Side-chain changes in a minibinder for a bacterial plasmid stabilization protein

The target was a bacterial plasmid stabilization system protein, or one domain of it: MLNLTFHPDLSQEIKSSYDWYQLQAKGLGDDFIKELEPAFKTILALPRTWPKFGANHHRFLLSRFPFSVIYQVHSDNLYVIAIMHNSKNPGYWLKRG

The starting binder was: RFVFRLDDVREIERRAEGSGIASELARRLADEFRRLRARARRRGDPEESSGELSVSLFRLMAPYLDRLSPEEASYLLSVWVALLVSA

In silico complex, binder last:
């Protein structure tokens, strides 16, 4: 059984991306949120399957949106580090984990 | 620390007993989850309802995320995912 935790800055990353997409087109931010749900379910079902991203992280790519879920697995704990736009440098979240 | 077991909806309700705004929002998320699940069952559309459920619950907490402490916001995200995974 995995425990789930989120880095404190993650809520703002999700909200900022949601707000930006809603400004681009009606319902587009809703679609972003809809894709996060199955992403979390998939990661929780198979936490060690997805490609490693550096030594201590995994990266799950979203299908429709150019974002990645960056996370760590520590025994029974899944720690979501970032919801990162794929064009950004990972440096901004390296200190989170 | 905002560690939460994802398969225990009763734990979400129990932890939401306090009077703080994060506890109140967690109770509202759980209540809305149950209401929307019941409506989806009456309609017989569980797959589409899952996507709409995630958006409806997110929209309920979204206006408050800027006003919560980072720890409170992390807790609500954990509640949100726990509810979605339990669906």
């Amino acid at each position: 059984m995995l425990n789930l935790t989120f880095h404190p800055d993650l809520s703002q990353e999700i909200k900022s991306s949601y707000d930006w997409y809603q400004l681009q087109a009606k319902g587009l931010g809703d679609d972003f949120i809809k894709e996060l749900e199955p992403a979390f379910k998939t990661i929780l079902a198979l936490p060690r399957t997805w490609p490693k991203f550096g030594a201590n992280h995994h990266r799950f790519l979203l299908s429709r949106f150019p974002f990645s879920v960056i996370y760590q697995v520590h025994s029974d704990n899944l720690y979501v580090i970032a919801i990162m736009h794929n064009s950004k440098n990972p440096g901004y979240w390296l200190k989170r984990g | 620390r905002f560690v939460f077991r994802l398969d225990d909806v009763r734990e979400i309700e129990r932890r939401a007993e306090g009077s703080g705004i994060a506890s109140e929002l967690a109770r509202r998320l759980a209540d809305e989850f149950r209401r929307l699940r019941a409506r989806a069952r009456r309609r017989g559309d569980p797959e589409e309802s899952s996507g709409e459920l995630s958006v409806s619950l997110f929209r309920l907490m979204a206006p408050y995320l800027d006003r919560l402490s980072p720890e409170e916001a992390s807790y609500l995200l954990s509640v949100w995912v726990a509810l979605l995974v339990s669906a």

All structures were modeled and all outcomes computed, so every effect on binding is a prediction rather than a measurement.

The first design carried Gly51Gln/Ser54Thr in the binder's third helix, where Gly51 grazed target Lys34 and Ser54 rested against target Glu37. It ranked level with the starting binder, which remained the parent. Gln51 lay along Lys34 and Thr54 also reached target Ile33, but a backbone hydrogen bond to target Gln12 disappeared, perhaps offsetting these gains.

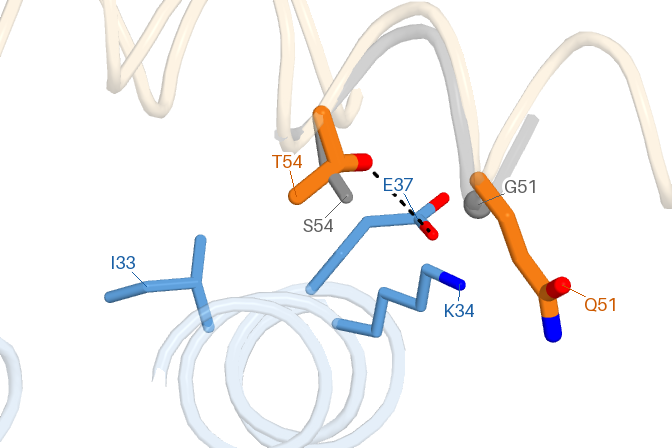
Gly51Gln/Ser54Thr near target Ile33, Lys34 and Glu37, with old side chains gray, new ones orange and target residues blue. Here and below, any dashes link polar atoms that lie close in one sampled model; the text counts only contacts that most of the models share.

Ser54Trp/Val85Ser replaced the same serine and a fourth-helix valine that brushed target Lys41 and Leu44. Predicted binding was essentially unchanged. Trp54 spread over target Ile33, Leu36, Glu37 and Phe40 and hydrogen-bonded to the Ile33 backbone, while Ser85 and the binder's N-terminal loop lost contacts. There was evidently room for a large ring, but the pair brought no net benefit and was dropped.

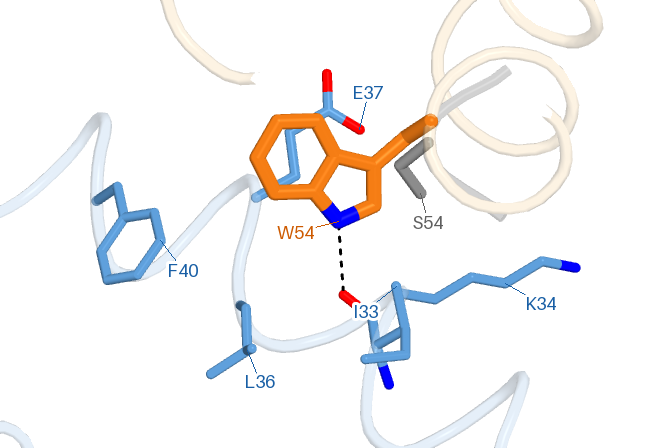
Ser54Trp with target Ile33, Lys34, Leu36, Glu37 and Phe40.

Leu6Trp/Ser54Ile changed a loop leucine lying against target Leu4 and Leu44, together with the serine beside target Glu37. The design ranked alongside the parent, which was retained. Ile54 still met Glu37, but Trp6 found no lasting partner, suggesting that the leucine's contacts were dispensable.

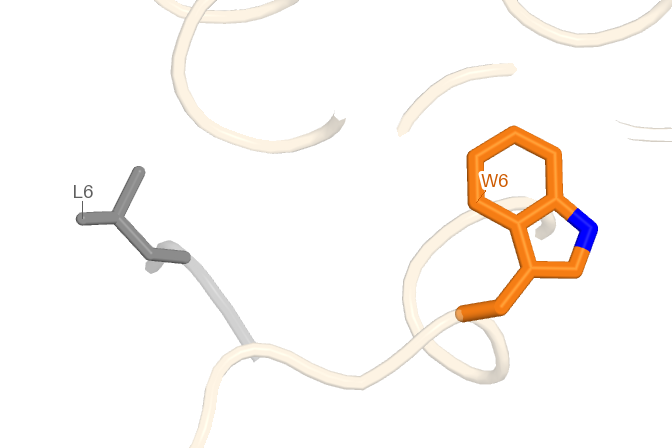
Leu6Trp, with the old binder overlaid on the new pose and no target residue close enough to draw.

In Phe2Val/Gly51Ser, both original residues made only glancing contacts, loop residue Phe2 with target Leu4 and Thr5, and Gly51 with target Lys34. The model rated binding about as likely as before, and the parent stood. Ser51 settled against Lys34 and Val2 made no persistent contact. Both positions seemed peripheral.

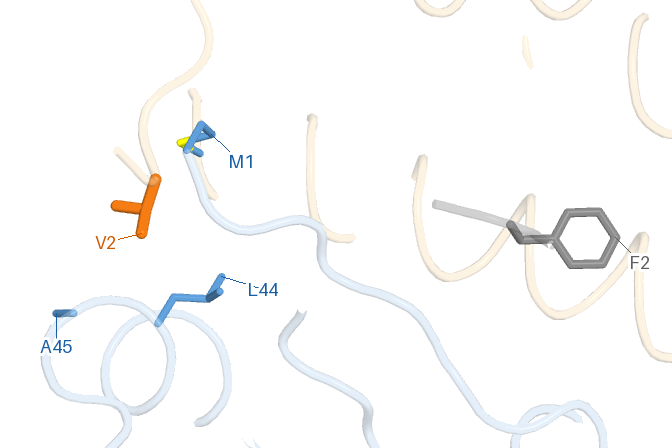
Phe2Val near target Met1, Leu44 and Ala45, with the old binder overlaid on the new pose.

Phe2Ile/Val81Asp altered that loop phenylalanine and a fourth-helix valine nestled against target Leu4, Phe6 and Phe40. This design was far less likely to bind, by the model, and was discarded. No reliable bound arrangement emerged. Since valine had been tolerated at position 2, the likelier cause was Asp81: a carboxylate buried among nonpolar groups gives up water without gaining a partner.

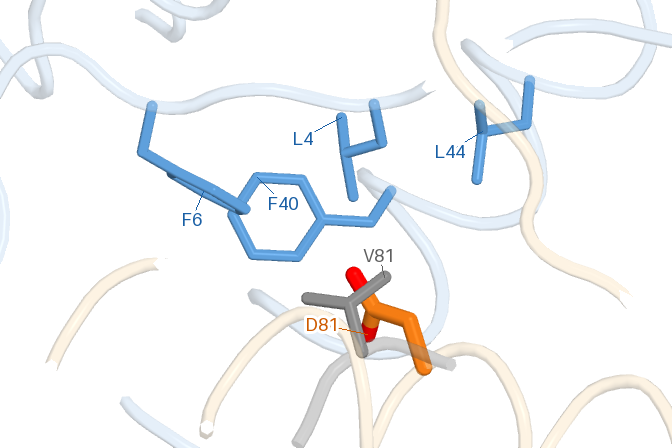
Val81Asp overlaid on the parent's pose, with target Leu4, Phe6, Phe40 and Leu44.

Gly51Gln/Ser74Ala revisited the glycine near target Lys34 and replaced a fourth-helix serine hydrogen-bonded to the backbone of target Phe6. It ranked better and became the parent. Gln51 lay against Lys34, Ala74 against Phe6, and binder Ser78 gained a hydrogen bond to the target Leu4 backbone, although some loop contacts were lost. Alanine favors helices and may have suited this nonpolar neighbor, but neither mutation was tested alone.

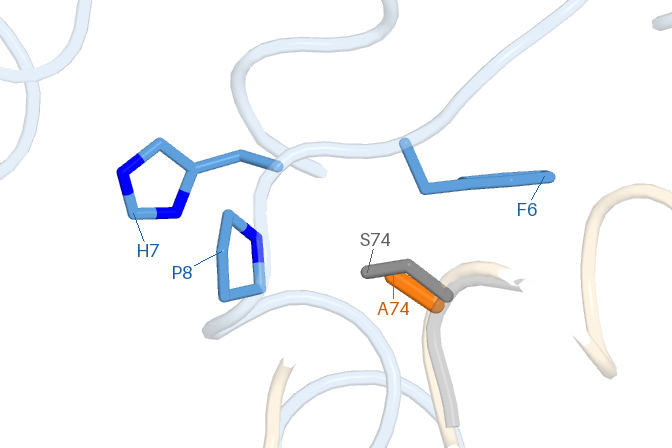
Ser74Ala with target Phe6, His7 and Pro8.

Phe58Met/Val81Thr changed a third-helix ring in contact with target Ile14, Tyr18 and Ile33, and the valine against target Leu4, Phe6 and Phe40. Predicted binding was much weaker, and the pair was rejected. Met58 held only Ile33, while Thr81 kept the valine's neighbors but brought a hydroxyl among them. Lost aromatic packing and buried polarity could both have contributed.

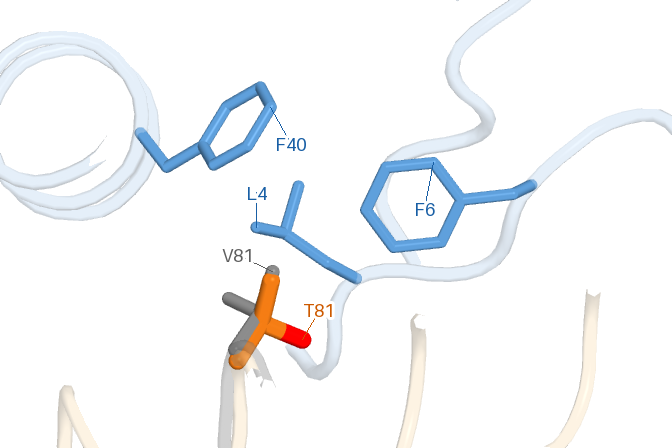
Val81Thr with target Leu4, Phe6 and Phe40.

Arg1Lys/Phe58Leu exchanged the terminal arginine, which had no regular partner, and the ring spanning target Ile14, Tyr18 and Ile33. It ranked far worse and was set aside. The model could not place the binder with confidence. The first mutation was conservative, so suspicion fell on leucine, which is hydrophobic but lacks phenylalanine's reach and flat face.

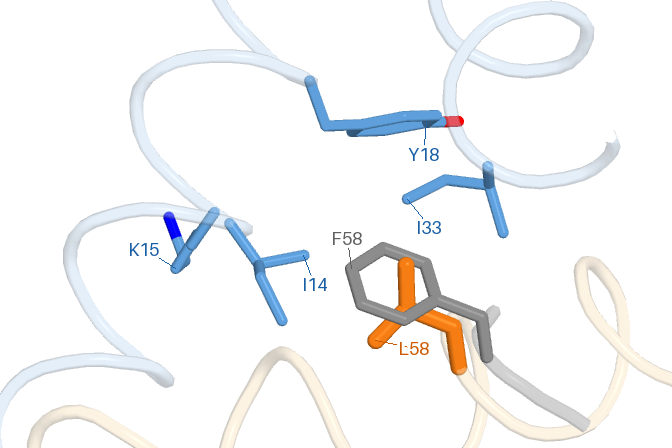
Phe58Leu with target Ile14, Lys15, Tyr18 and Ile33.

Phe58Tyr/Leu84Arg modified the same ring and a fourth-helix leucine resting on target Glu37. The design was predicted to bind worse, so the parent stayed. Tyr58 preserved the ring's contacts, and Arg84 formed a salt bridge with Glu37 but came close to target Lys41. Repulsion between these positive charges, or the cost of burying the tyrosine hydroxyl, may have outweighed the bridge.

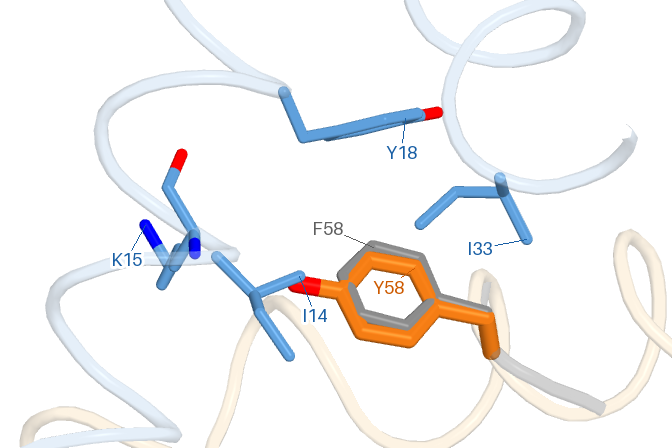
Phe58Tyr with target Ile14, Lys15, Tyr18 and Ile33.

Met61Leu/Ala73Gly involved a third-helix methionine with no consistent target contact and a fourth-helix alanine that skimmed target Ser11. Predicted binding was stronger, and this design became the parent. Neither new residue gained a contact. Elsewhere, backbone hydrogen bonds formed from binder Phe4 to target Asn3 and from binder Leu65 to target Gln12, while that from binder Ser78 lapsed. The helices may have settled differently, but local contacts did not explain the gain.

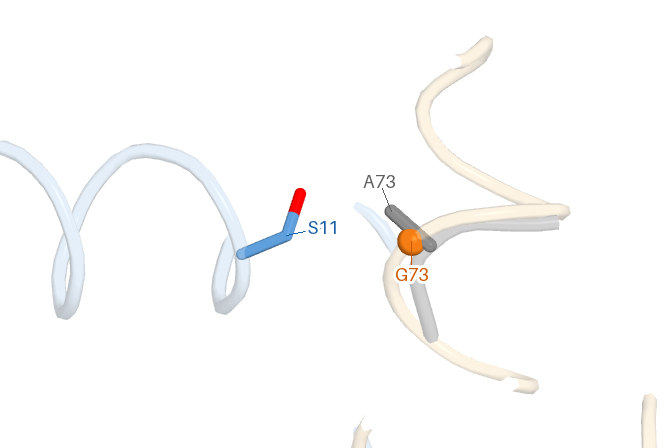
Ala73Gly beside target Ser11.

Ser54Thr/Tyr75Thr changed the serine beside target Glu37 and a fourth-helix tyrosine that did not engage the target. The ranking hardly moved, and neither mutation was kept. Thr54 again reached target Ile33, but binder Val55 lost its contact there, so one contact may simply have replaced another. Thr75 remained uninvolved.

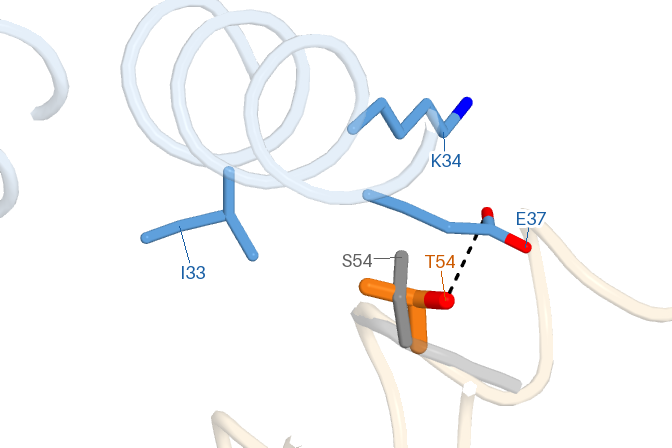
Ser54Thr with target Ile33, Lys34 and Glu37.

Ser78Lys/Ala87Leu replaced a fourth-helix serine lightly touching target Leu4, Thr5 and Phe6, and the terminal alanine, which had no stable contact. The design ranked worse and was dropped. Leu87 just reached target Lys41. Lys78 hydrogen-bonded to target Asn3, while binder Phe4 lost its backbone bond to that residue, so the long lysine may have disturbed the loop's fit against the target strand.

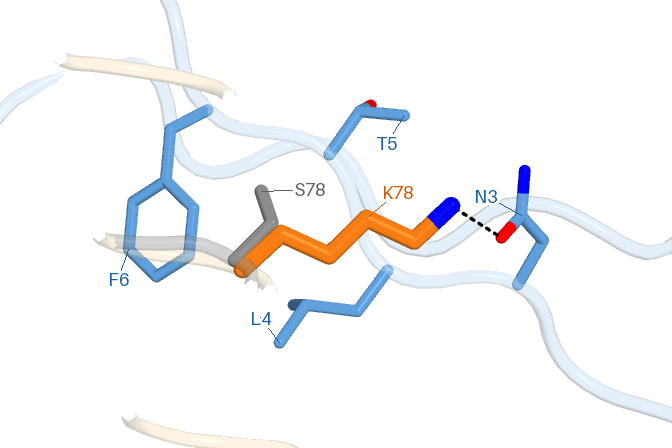
Ser78Lys with target Asn3, Leu4, Thr5 and Phe6.

Glu71Gln/Leu77Ala altered two fourth-helix residues, a glutamate at the edge of target Pro8 and a leucine set among target Phe6, Leu10, Ser11 and Ile14. Binding became far less likely, by the model, and the parent was kept. Gln71 lost touch with the target and Ala77 reached only Phe6. Shortening the leucine probably left a hollow in the hydrophobic center of the interface.

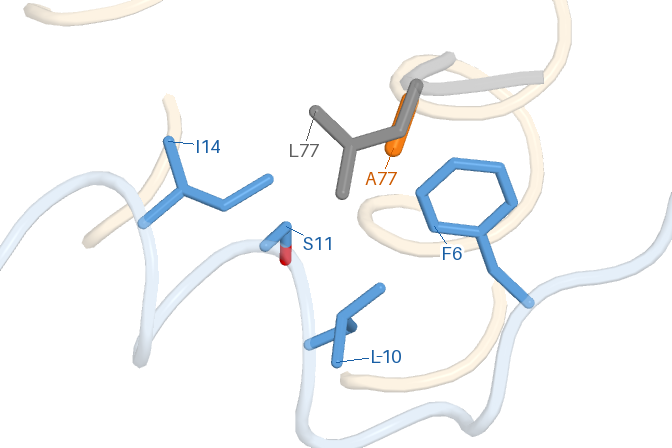
Leu77Ala with target Phe6, Leu10, Ser11 and Ile14.

Phe58Met/Glu71Phe changed the ring against target Ile14, Tyr18 and Ile33 and the glutamate grazing target Pro8. It was predicted to bind worse and was not adopted. Phe71 leaned on Pro8, but Met58 again held only Ile33, and binder Asp66 lost its hydrogen bond to target Gln12 and salt bridge to target Lys15. A flexible methionine seemed a poor substitute for the ring, though it was never tested alone.

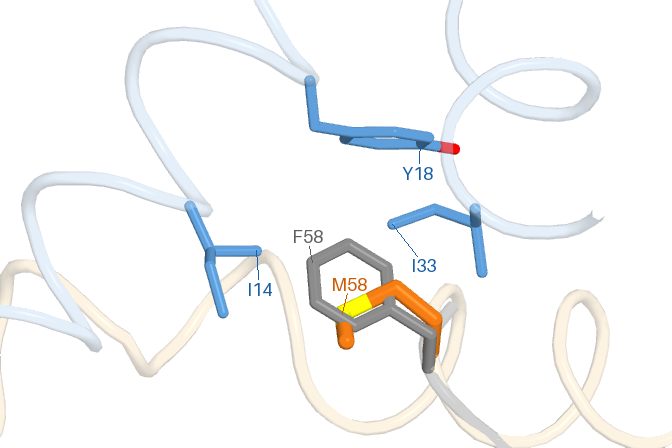
Phe58Met with target Ile14, Tyr18 and Ile33.

Ser50Arg/Gln51Ala replaced a third-helix serine hydrogen-bonded to target Glu37 and Lys41, and the glutamine that now only brushed target Lys34, Glu37 and Pro38. Predicted binding stayed about the same, as did the parent. Ala51 sat against Lys34. Arg50 made a salt bridge with Glu37 but approached Lys41, so attraction and repulsion may have canceled.

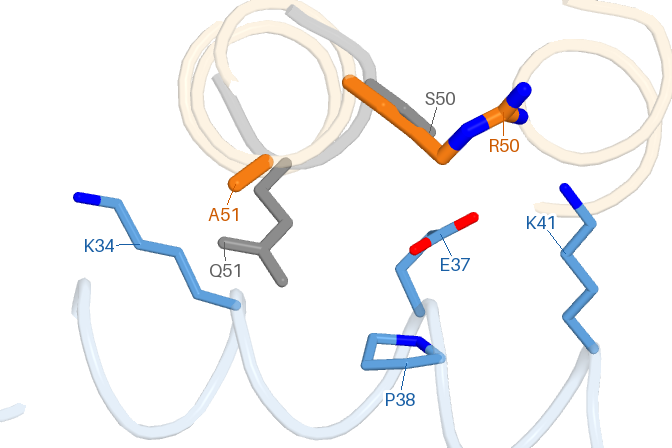
Ser50Arg/Gln51Ala with target Lys34, Glu37, Pro38 and Lys41.

Val55His/Leu65Asp changed two third-helix residues. Val55 fitted against target Asp30, Ile33 and Lys34, while Leu65 lay along target Lys15 and made a backbone hydrogen bond to target Gln12. The design ranked far worse and was discarded. No dependable complex was predicted. Histidine may have crowded the valine's site, or aspartate may have removed useful nonpolar packing along the lysine's hydrocarbon chain.

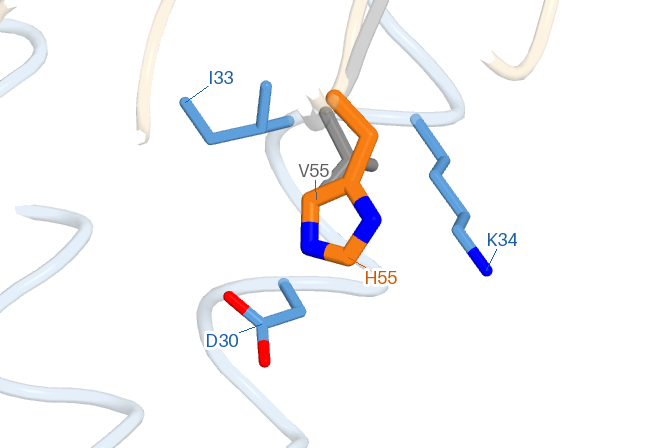
Val55His with target Asp30, Ile33 and Lys34.

Pro70Phe/Ser78Asn replaced a fourth-helix proline resting on target Pro8 and the serine skimming target Leu4, Thr5 and Phe6. Predicted binding was weaker, and the parent remained. Phe70 touched target Pro8 and Gln12, and Asn78 met Thr5 and hydrogen-bonded to the Phe6 backbone. However, the bonds from binder Leu65 and Asp66 to target Gln12 vanished, as did the Asp66 salt bridge to target Lys15. The bulky ring may have displaced this polar network.

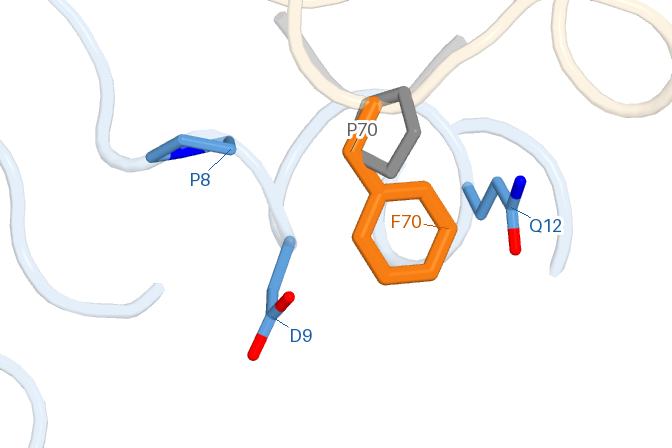
Pro70Phe with target Pro8, Asp9 and Gln12.

The best design overall carried Gly51Gln/Met61Leu/Ala73Gly/Ser74Ala. It ranked far better than the starting binder, and its interface was modeled with confidence. Its sequence was: RFVFRLDDVREIERRAEGSGIASELARRLADEFRRLRARARRRGDPEESSQELSVSLFRLLAPYLDRLSPEEGAYLLSVWVALLVSA

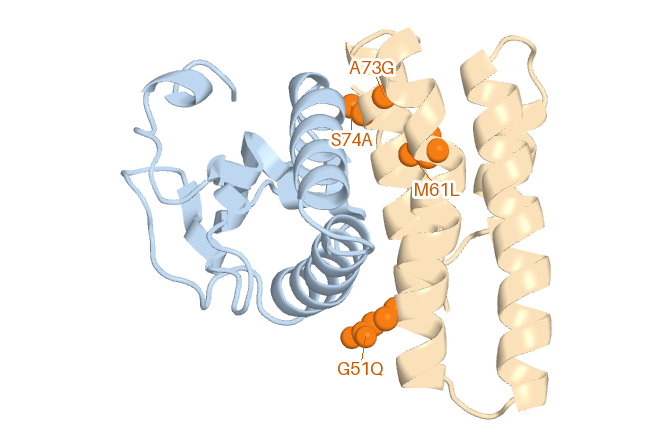
The final complex, with the target pale blue, the binder pale orange and side chains that differ from the start as orange spheres.

For this target, the predictions favored a hydrophobic center supplied by the binder's third and fourth helices. They preferred phenylalanine at 58 against target Ile14, Tyr18 and Ile33, a full-sized leucine at 77 against target Phe6, Leu10 and Ile14, and a nonpolar valine at 81 against target Leu4, Phe6 and Phe40. Around these, they favored keeping binder Val55, Leu65, Pro70 and Leu84, small residues at 73, 74 and 78, leucine at 61, and the bonds from binder Asp66 to target Gln12 and Lys15. Binder positions 51 and 54 tolerated varied side chains.

Because mutations came in pairs, these preferences are inferences. The predictions argued against shrinking the central side chains, placing polar groups among them, or adding peripheral bulk at the expense of existing hydrogen bonds. Designs with an arginine aimed at target Glu37 showed no predicted gain, probably because target Lys41 lay so close.